The target was a bacterial RidA family protein.

Target sequence: MSLKAPLTHPRQHIFSGSSYEEQAGYARAVVVKDQIFVSGTVGIDFKTGKLPESAKEQAEVALNTIESALVKADSGLQDVVRVRVFIPDPEDVASVSSVLKARLGFTRPANTTVCTALAVSGCLVEIEAEALRGSGIPNP

Starting nanobody, numbered sequentially along the chain: QVQLVESGGGLVQAGGSLRLSCAASGFTVLTWSMYWYRQAPGKEREWVAAIIANSDTTEYADSVKGRFTISRDNAKNTVYLQMNSLKPEDTAVYYCYVLYQGRYWGQGTQVTVSA

Backbone model:
Amino acid sequence: MSLKAPLTHPRQHIFSGSSYEEQAGYARAVVVKDQIFVSGTVGIDFKTGKLPESAKEQAEVALNTIESALVKADSGLQDVVRVRVFIPDPEDVASVSSVLKARLGFTRPANTTVCTALAVSGCLVEIEAEALRGSGIPNP
Amino acid sequence: QVQLVESGGGLVQAGGSLRLSCAASGFTVLTWSMYWYRQAPGKEREWVAAIIANSDTTEYADSVKGRFTISRDNAKNTVYLQMNSLKPEDTAVYYCYVLYQGRYWGQGTQVTVSA
Repeated sequence: MSLKAPLTHPRQHIFSGSSYEEQAGYARAVVVKDQIFVSGTVGIDFKTGKLPESAKEQAEVALNTIESALVKADSGLQDVVRVRVFIPDPEDVASVSSVLKARLGFTRPANTTVCTALAVSGCLVEIEAEALRGSGIPNP
Repeated sequence: QVQLVESGGGLVQAGGSLRLSCAASGFTVLTWSMYWYRQAPGKEREWVAAIIANSDTTEYADSVKGRFTISRDNAKNTVYLQMNSLKPEDTAVYYCYVLYQGRYWGQGTQVTVSA
């Protein structure tokens, strides 16, 4: 039997200014070593509190919030290796997918997209992301 | 053809200021997130600042927060990095970067801050 001393990898917590983070006790992202776990993010503009009407615009805002969190972790959208996308209305899947393709498509992250109700009223999309710092795909 | 061309680097005394420019072509700087990175001799390239796609949202590395400001001029398709209160530790080659259907870097511009 061997004893292996655990390596200590302190967590970094990143916040976006969303009141939900305080109310529900979570961070926008958690960083451990090179792994970055970005919480499910809805399309509310946290600077203004506004929620755009279309799922397409909400997806853009959600990705901007995710990107801001990633850059605070010395990373970026190029390092995203997995997304999970939650969309209440199947008719919005194509428009949300077009935003993901434009912002992430060349990196080819793993993807799960499902249709389901969301916890926040009026939200039409929620995006969760995982990134590995420094894993970005080279220019073709 | 995506192209990024930095300018505005130079030699400056500690406490001084410089403004770097990144002229972009082949895409619109408003619709894509734009970044500044820097690389000191013998060190890995590190992120400095970002301005997020289709927004006024800016983010900064802790080491430059409060001293550096990233901005864009959409009419000139150009991104700026205003560097104030410069320190010798800011000495590096500064690179503009965009994630536009690929990773694109400028050629870099040298900033040297003398004690």

All structures here were modeled, so every effect on binding is a prediction rather than a measurement.

## Step 1: I52F/S55Q/Q101K

The I52F/S55Q/Q101K variant was predicted to bind far more strongly, and it became the parent. In CDR2, F52 kept the isoleucine's packing against target N64 and E67 and also reached S68. Where serine had only grazed target N64, the longer Q55 hydrogen-bonded to both N64 and D45. Position 101, in CDR3, remained peripheral.

Binder T57 and the T58 backbone gained hydrogen bonds to target D45 and K47, respectively, while binder E59 lost touch with S68. Better seating of CDR2 seemed the likely explanation, although no single mutation could be credited.

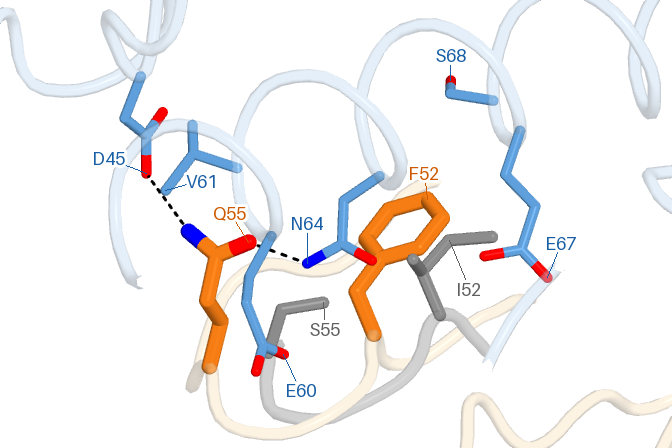
I52F and S55Q near target D45, N64, E67 and S68, with old side chains gray, new ones orange and target residues blue. Each close-up shows one of several predicted models, with close polar atoms joined by dashes; some don't hold up in repeat predictions, and the text doesn't count them.

## Step 2: F52L/Q55T/Y100I

Following F52L/Q55T/Y100I, predicted binding was greatly reduced, and no reliable complex emerged. Leucine removed the ring lying against target N64, E67 and S68, and threonine removed the amide that bonded to D45 and N64. Binder Y100, in CDR3, had made no consistent contact, so suspicion fell mainly on CDR2.

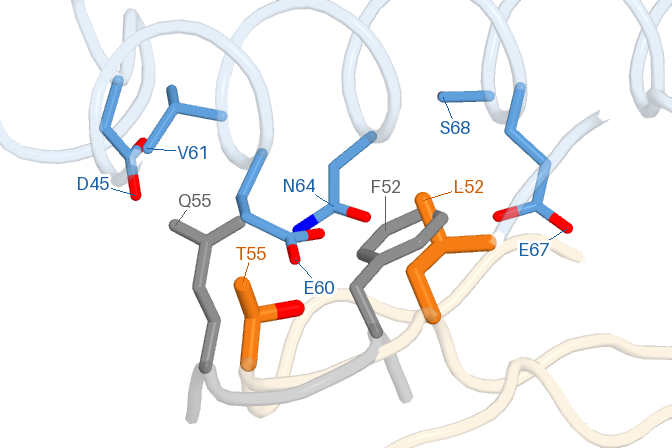
F52L and Q55T near target D45, N64, E67 and S68.

## Step 3: Q55T/K101G

Per the model, Q55T/K101G probably lowered affinity. T55 merely brushed target N64, with the hydrogen bonds to D45 and N64 gone. G101, like the lysine, only skimmed target F106 and P140. The loss therefore probably arose at binder position 55, where threonine, like the original serine, seemed too short to bridge these polar partners.

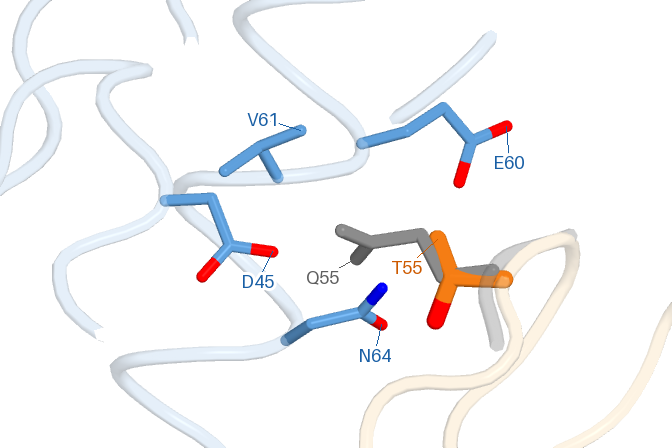
Q55T near target D45 and N64.

## Step 4: F52T/Y97R/G102T

Following F52T/Y97R/G102T, the binder was expected to hold the target far less tightly, and it could not be placed with confidence. Threonine offered much less packing surface than F52. In CDR3, Y97 had lain at the edge of target Q78, and G102 near F106 and N139. The lost ring, the new charge or crowding at the former glycine could each have contributed.

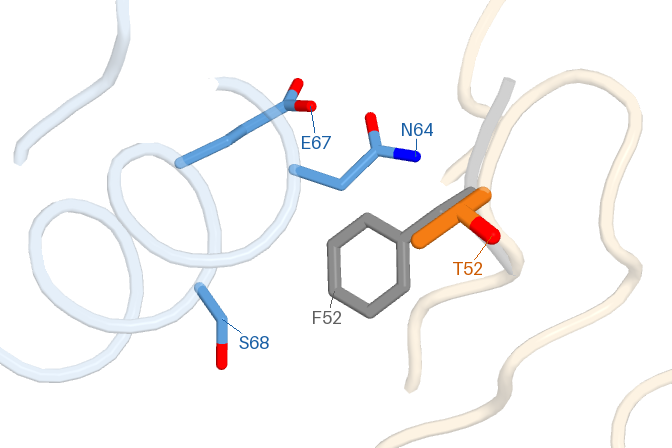
F52T laid onto the parent's pose, near target N64, E67 and S68.

## Step 5: Y35R/A53Q/R103L

With Y35R/A53Q/R103L in place, the binder was predicted to bind much more loosely, with no dependable pose. In CDR1, Y35 had hydrogen-bonded to target E67 and packed against E67 and V71. The binder's A53 backbone had bonded to target N64. Binder R103, in CDR3, had rested on target Q78 and bonded to N139 through its backbone. Its side chain had also hydrogen-bonded to the target's I137 backbone, which leucine could not do. The separate effects were unresolved.

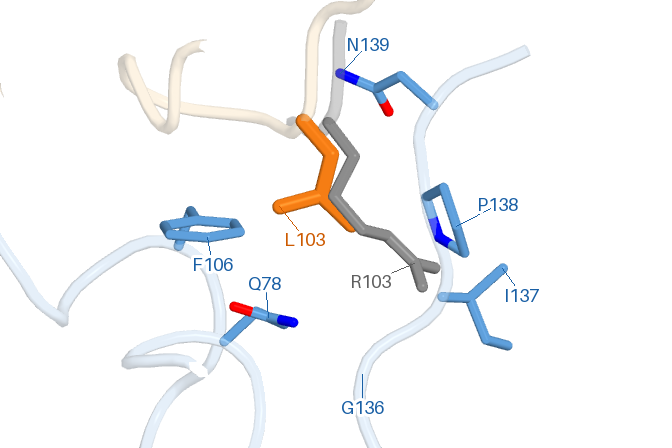
Binder R103L near target Q78, I137 and N139.

## Step 6: Y35R

Upon Y35R alone, the modeled complex formed more readily, and this variant became the parent. Arginine kept the packing on target V71 and replaced the hydrogen bond to E67 with a salt bridge. Pairing opposite charges plausibly accounted for the gain. The result also pointed to A53Q, R103L or both as the trouble in step 5.

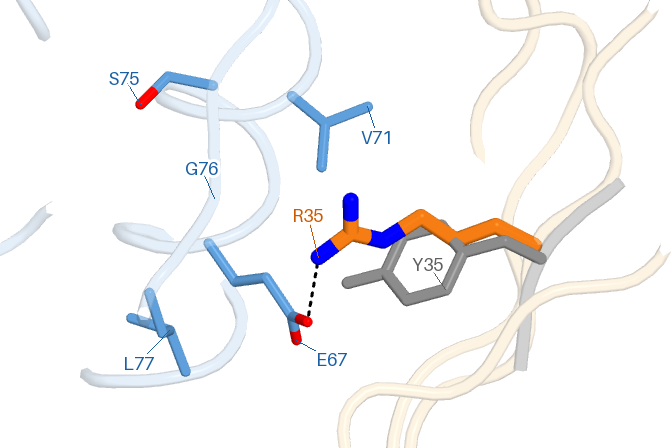
Y35R near target E67 and V71.

## Step 7: R35L/Y104H

The R35L/Y104H variant was predicted to bind more strongly still, and it was carried forward. L35 gave up the salt bridge to target E67 but kept the packing on V71, a natural partner for an aliphatic side chain. In CDR3, H104 only grazed target N139, as tyrosine had, while binder N54 gained a hydrogen bond to target E60.

The salt bridge was evidently dispensable, whereas tyrosine, arginine and leucine had all packed on V71. Neither mutation was tested alone, so the source of the gain remained uncertain.

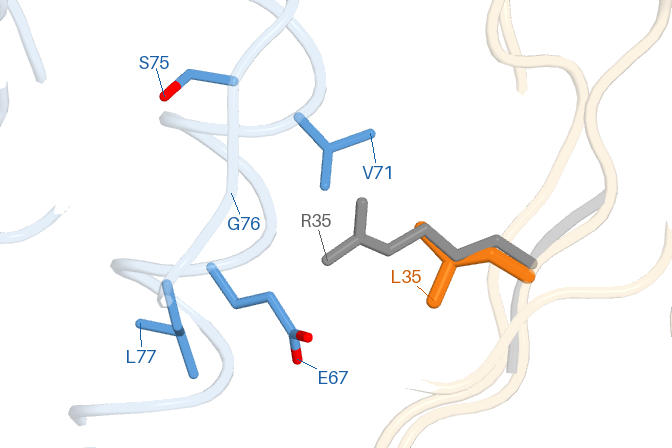
R35L near target E67 and V71.

## Step 8: S33D/A53V/Y97R

Following S33D/A53V/Y97R, predicted binding fell sharply, and no convincing pose remained. In CDR1, S33 had hydrogen-bonded to the target's E67 and R103. Aspartate might have suited that arginine, but it would have faced a like charge in E67. Branched V53 may have crowded the backbone bond to target N64, and R97 added a charge near Q78. The blame could not be apportioned.

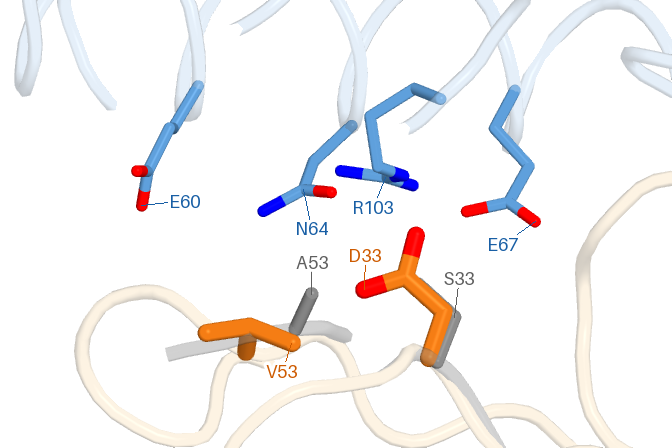
S33D and A53V laid onto the parent's pose, near target N64, E67 and R103.

## Step 9: T57S/E59G

Per the model, T57S/E59G probably lowered affinity greatly. In CDR2, T57 had hydrogen-bonded to target D45 and packed on K47, whereas serine barely reached D45. E59 had packed on target K47 and formed salt bridges with K47 and K72, all of which glycine abolished. Binder L35 also left V71. New contacts from binder W32 to target A102 and from binder Y97 to target Q78 apparently did not compensate.

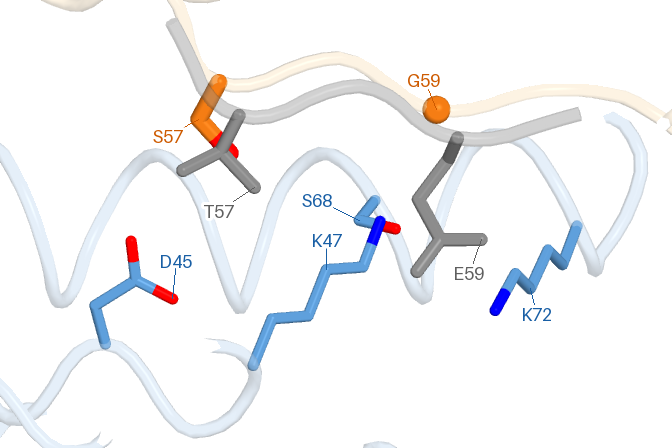
T57S and E59G near target D45, K47 and K72.

## Step 10: T57E

Following T57E, the binder was expected to bind less tightly. Glutamate packed against target D45, replacing a hydrogen bond with a probably repulsive pairing of negative charges. The packing of binder positions 57 and 59 on target K47 was lost, as was that of L35 on V71, although W32 and Y97 gained the same contacts as in step 9. Threonine seemed to suit this site by offering both a hydroxyl for D45 and a methyl group for packing.

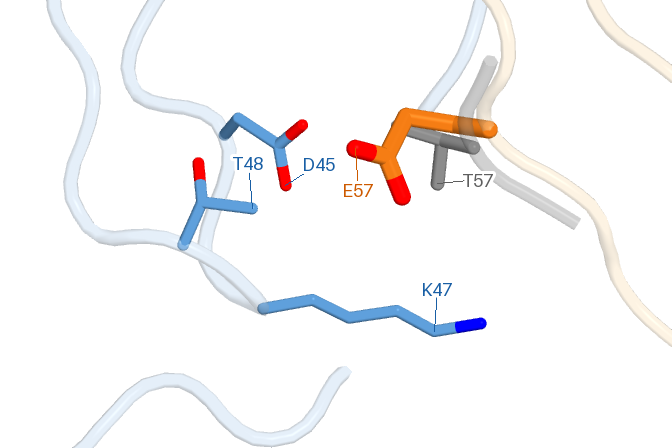
T57E near target D45 and K47.

## Step 11: S33P

Once S33P was introduced, the binder was predicted to bind far more loosely, and its position became uncertain. Proline had no hydroxyl to bond with the target's E67 and R103, and its ring may also have distorted CDR1. Together with step 8, this suggested a preference for a small, neutral hydrogen-bonding residue.

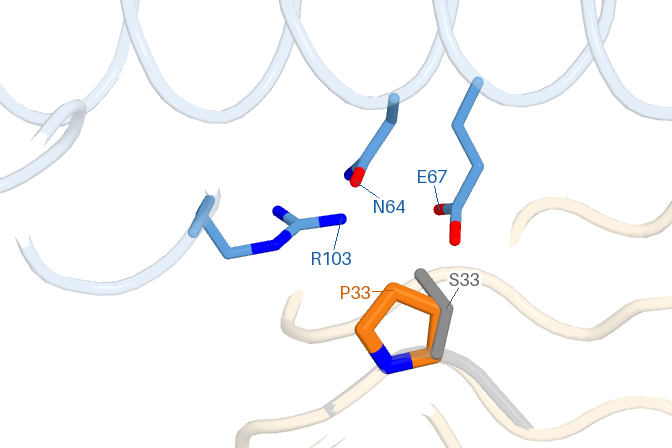
S33P laid onto the parent's pose, near target E67 and R103.

## Step 12: Y97R

Upon Y97R alone, the modeled complex formed much less readily. Tyrosine had scarcely touched target Q78, and arginine only skimmed Q78 and E67, so direct contacts explained little. Elsewhere, hydrogen bonds from binder N54 to target E60 and from the binder's R103 backbone to target N139 disappeared, while binder W32 and Q55 gained packing on A102 and N64. Y97 may have supported the binder's own shape, and its replacement could have contributed to steps 4 and 8.

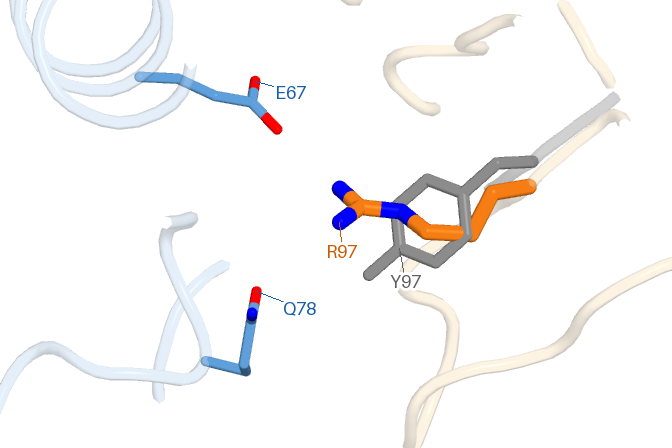
Y97R near target E67 and Q78.

## Step 13: F52H/E59H/L99N

The F52H/E59H/L99N variant was predicted to bind far less strongly, and it yielded no trustworthy pose. Histidine put a smaller, more polar ring where F52 had packed on target N64 and S68, and it removed the charge with which E59 had paired with K47 and K72. In CDR3, asparagine replaced the leucine resting on target L77 and Q78. Any of these changes might have been enough.

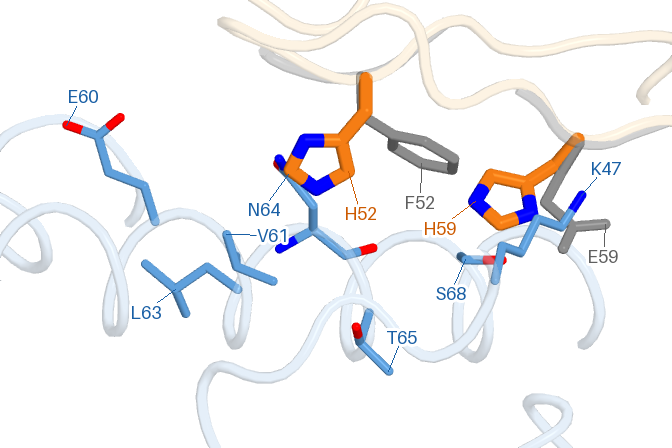
F52H and E59H laid onto the parent's pose, near target K47, N64 and S68.

## Step 14: F52L/A53I

Following F52L/A53I, predicted binding was severely reduced, and the binder found no settled position. Leucine lacked the flat face that F52 presented to target N64 and S68, while isoleucine added bulk beside the backbone bond to N64. Every replacement of F52 or A53 had fared badly, though always in company with other mutations.

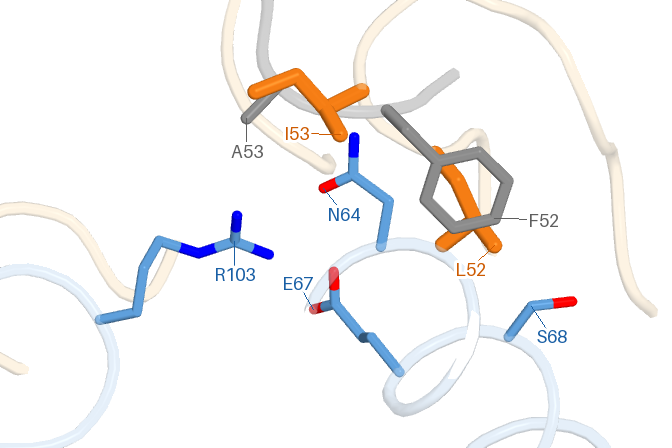
F52L and A53I near target N64 and S68.

## Step 15: E59P

Per the model, E59P probably caused a large drop in affinity, leaving no credible complex. Like glycine and histidine, proline could not form the salt bridges to target K47 and K72. It may also have strained the binder's backbone next to T58, which bonded to K47, so charge was not necessarily the whole explanation.

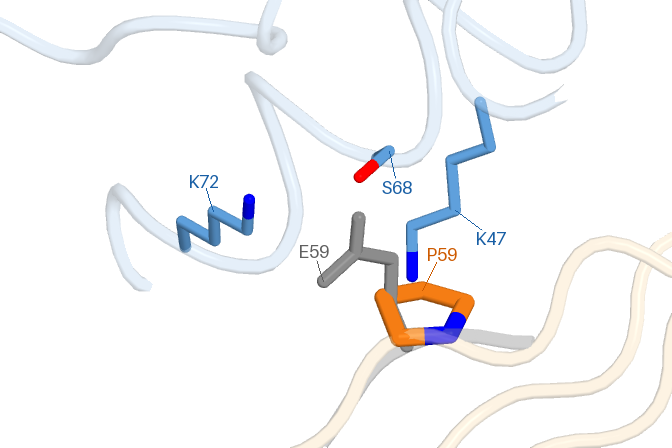
E59P laid onto the parent's pose, near target K47 and K72.

## Step 16: L99T

Following L99T, the binder was expected to bind much less tightly. Leucine had packed on target L77 and Q78, but the shorter, polar threonine barely reached Q78. Binder N54 also lost its bond to target E60, Q55 its packing on V61, and binder R103 its bond to the I137 backbone. These scattered losses suggested that L99 helped seat the whole interface.

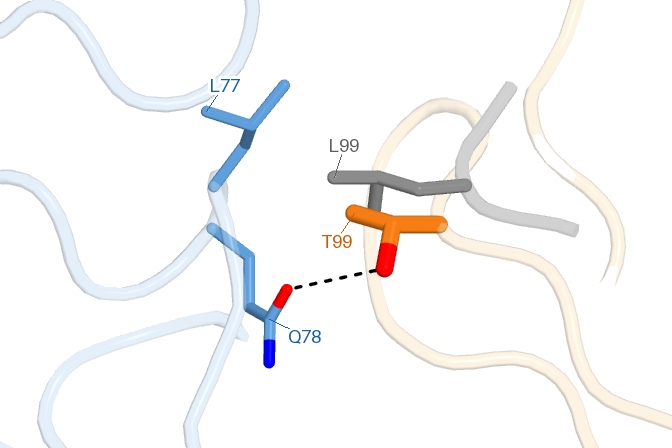
L99T near target L77 and Q78.

## What the predictions favored

The best design came from step 7. It carried Y35L/I52F/S55Q/Q101K/Y104H and was predicted, with a confidently modeled interface, to bind far better than the starting nanobody.

Final sequence: QVQLVESGGGLVQAGGSLRLSCAASGFTVLTWSMLWYRQAPGKEREWVAAIFANQDTTEYADSVKGRFTISRDNAKNTVYLQMNSLKPEDTAVYYCYVLYKGRHWGQGTQVTVSA

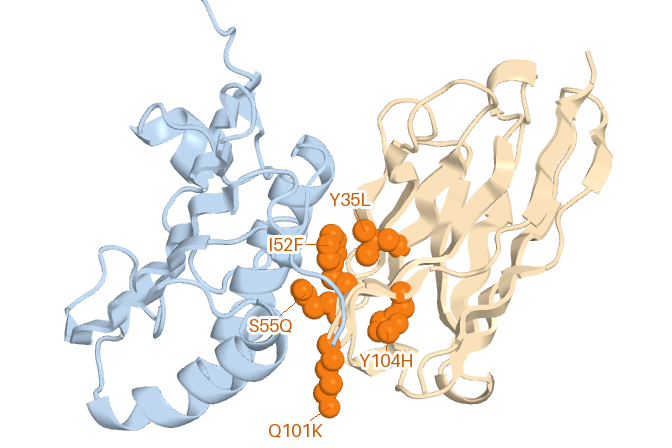
The final complex, with the target pale blue, the binder pale orange and the side chains that differ from the start as orange spheres.

The predictions favored a CDR2 matched to a largely polar surface. It had phenylalanine at 52 against target N64 and S68, a small residue at 53, a long amide at 55 bridging D45 and N64, threonine at 57 beside D45, and an acid at 59 between K47 and K72. The cases for 52 and 53 rested on combined mutations.

Outside CDR2, the model favored serine at 33 for the target's E67 and R103, a side chain at 35 able to pack on V71, and leucine at 99 against L77 and Q78. Framework W47 packed on target V71 and K72, and binder R103 engaged the target's C-terminal tail. Positions 101 and 104 stayed peripheral.

The changes to avoid were proline at 33 or 59, a negative charge at 57, arginine at 97, and shorter polar side chains at 55 or 99.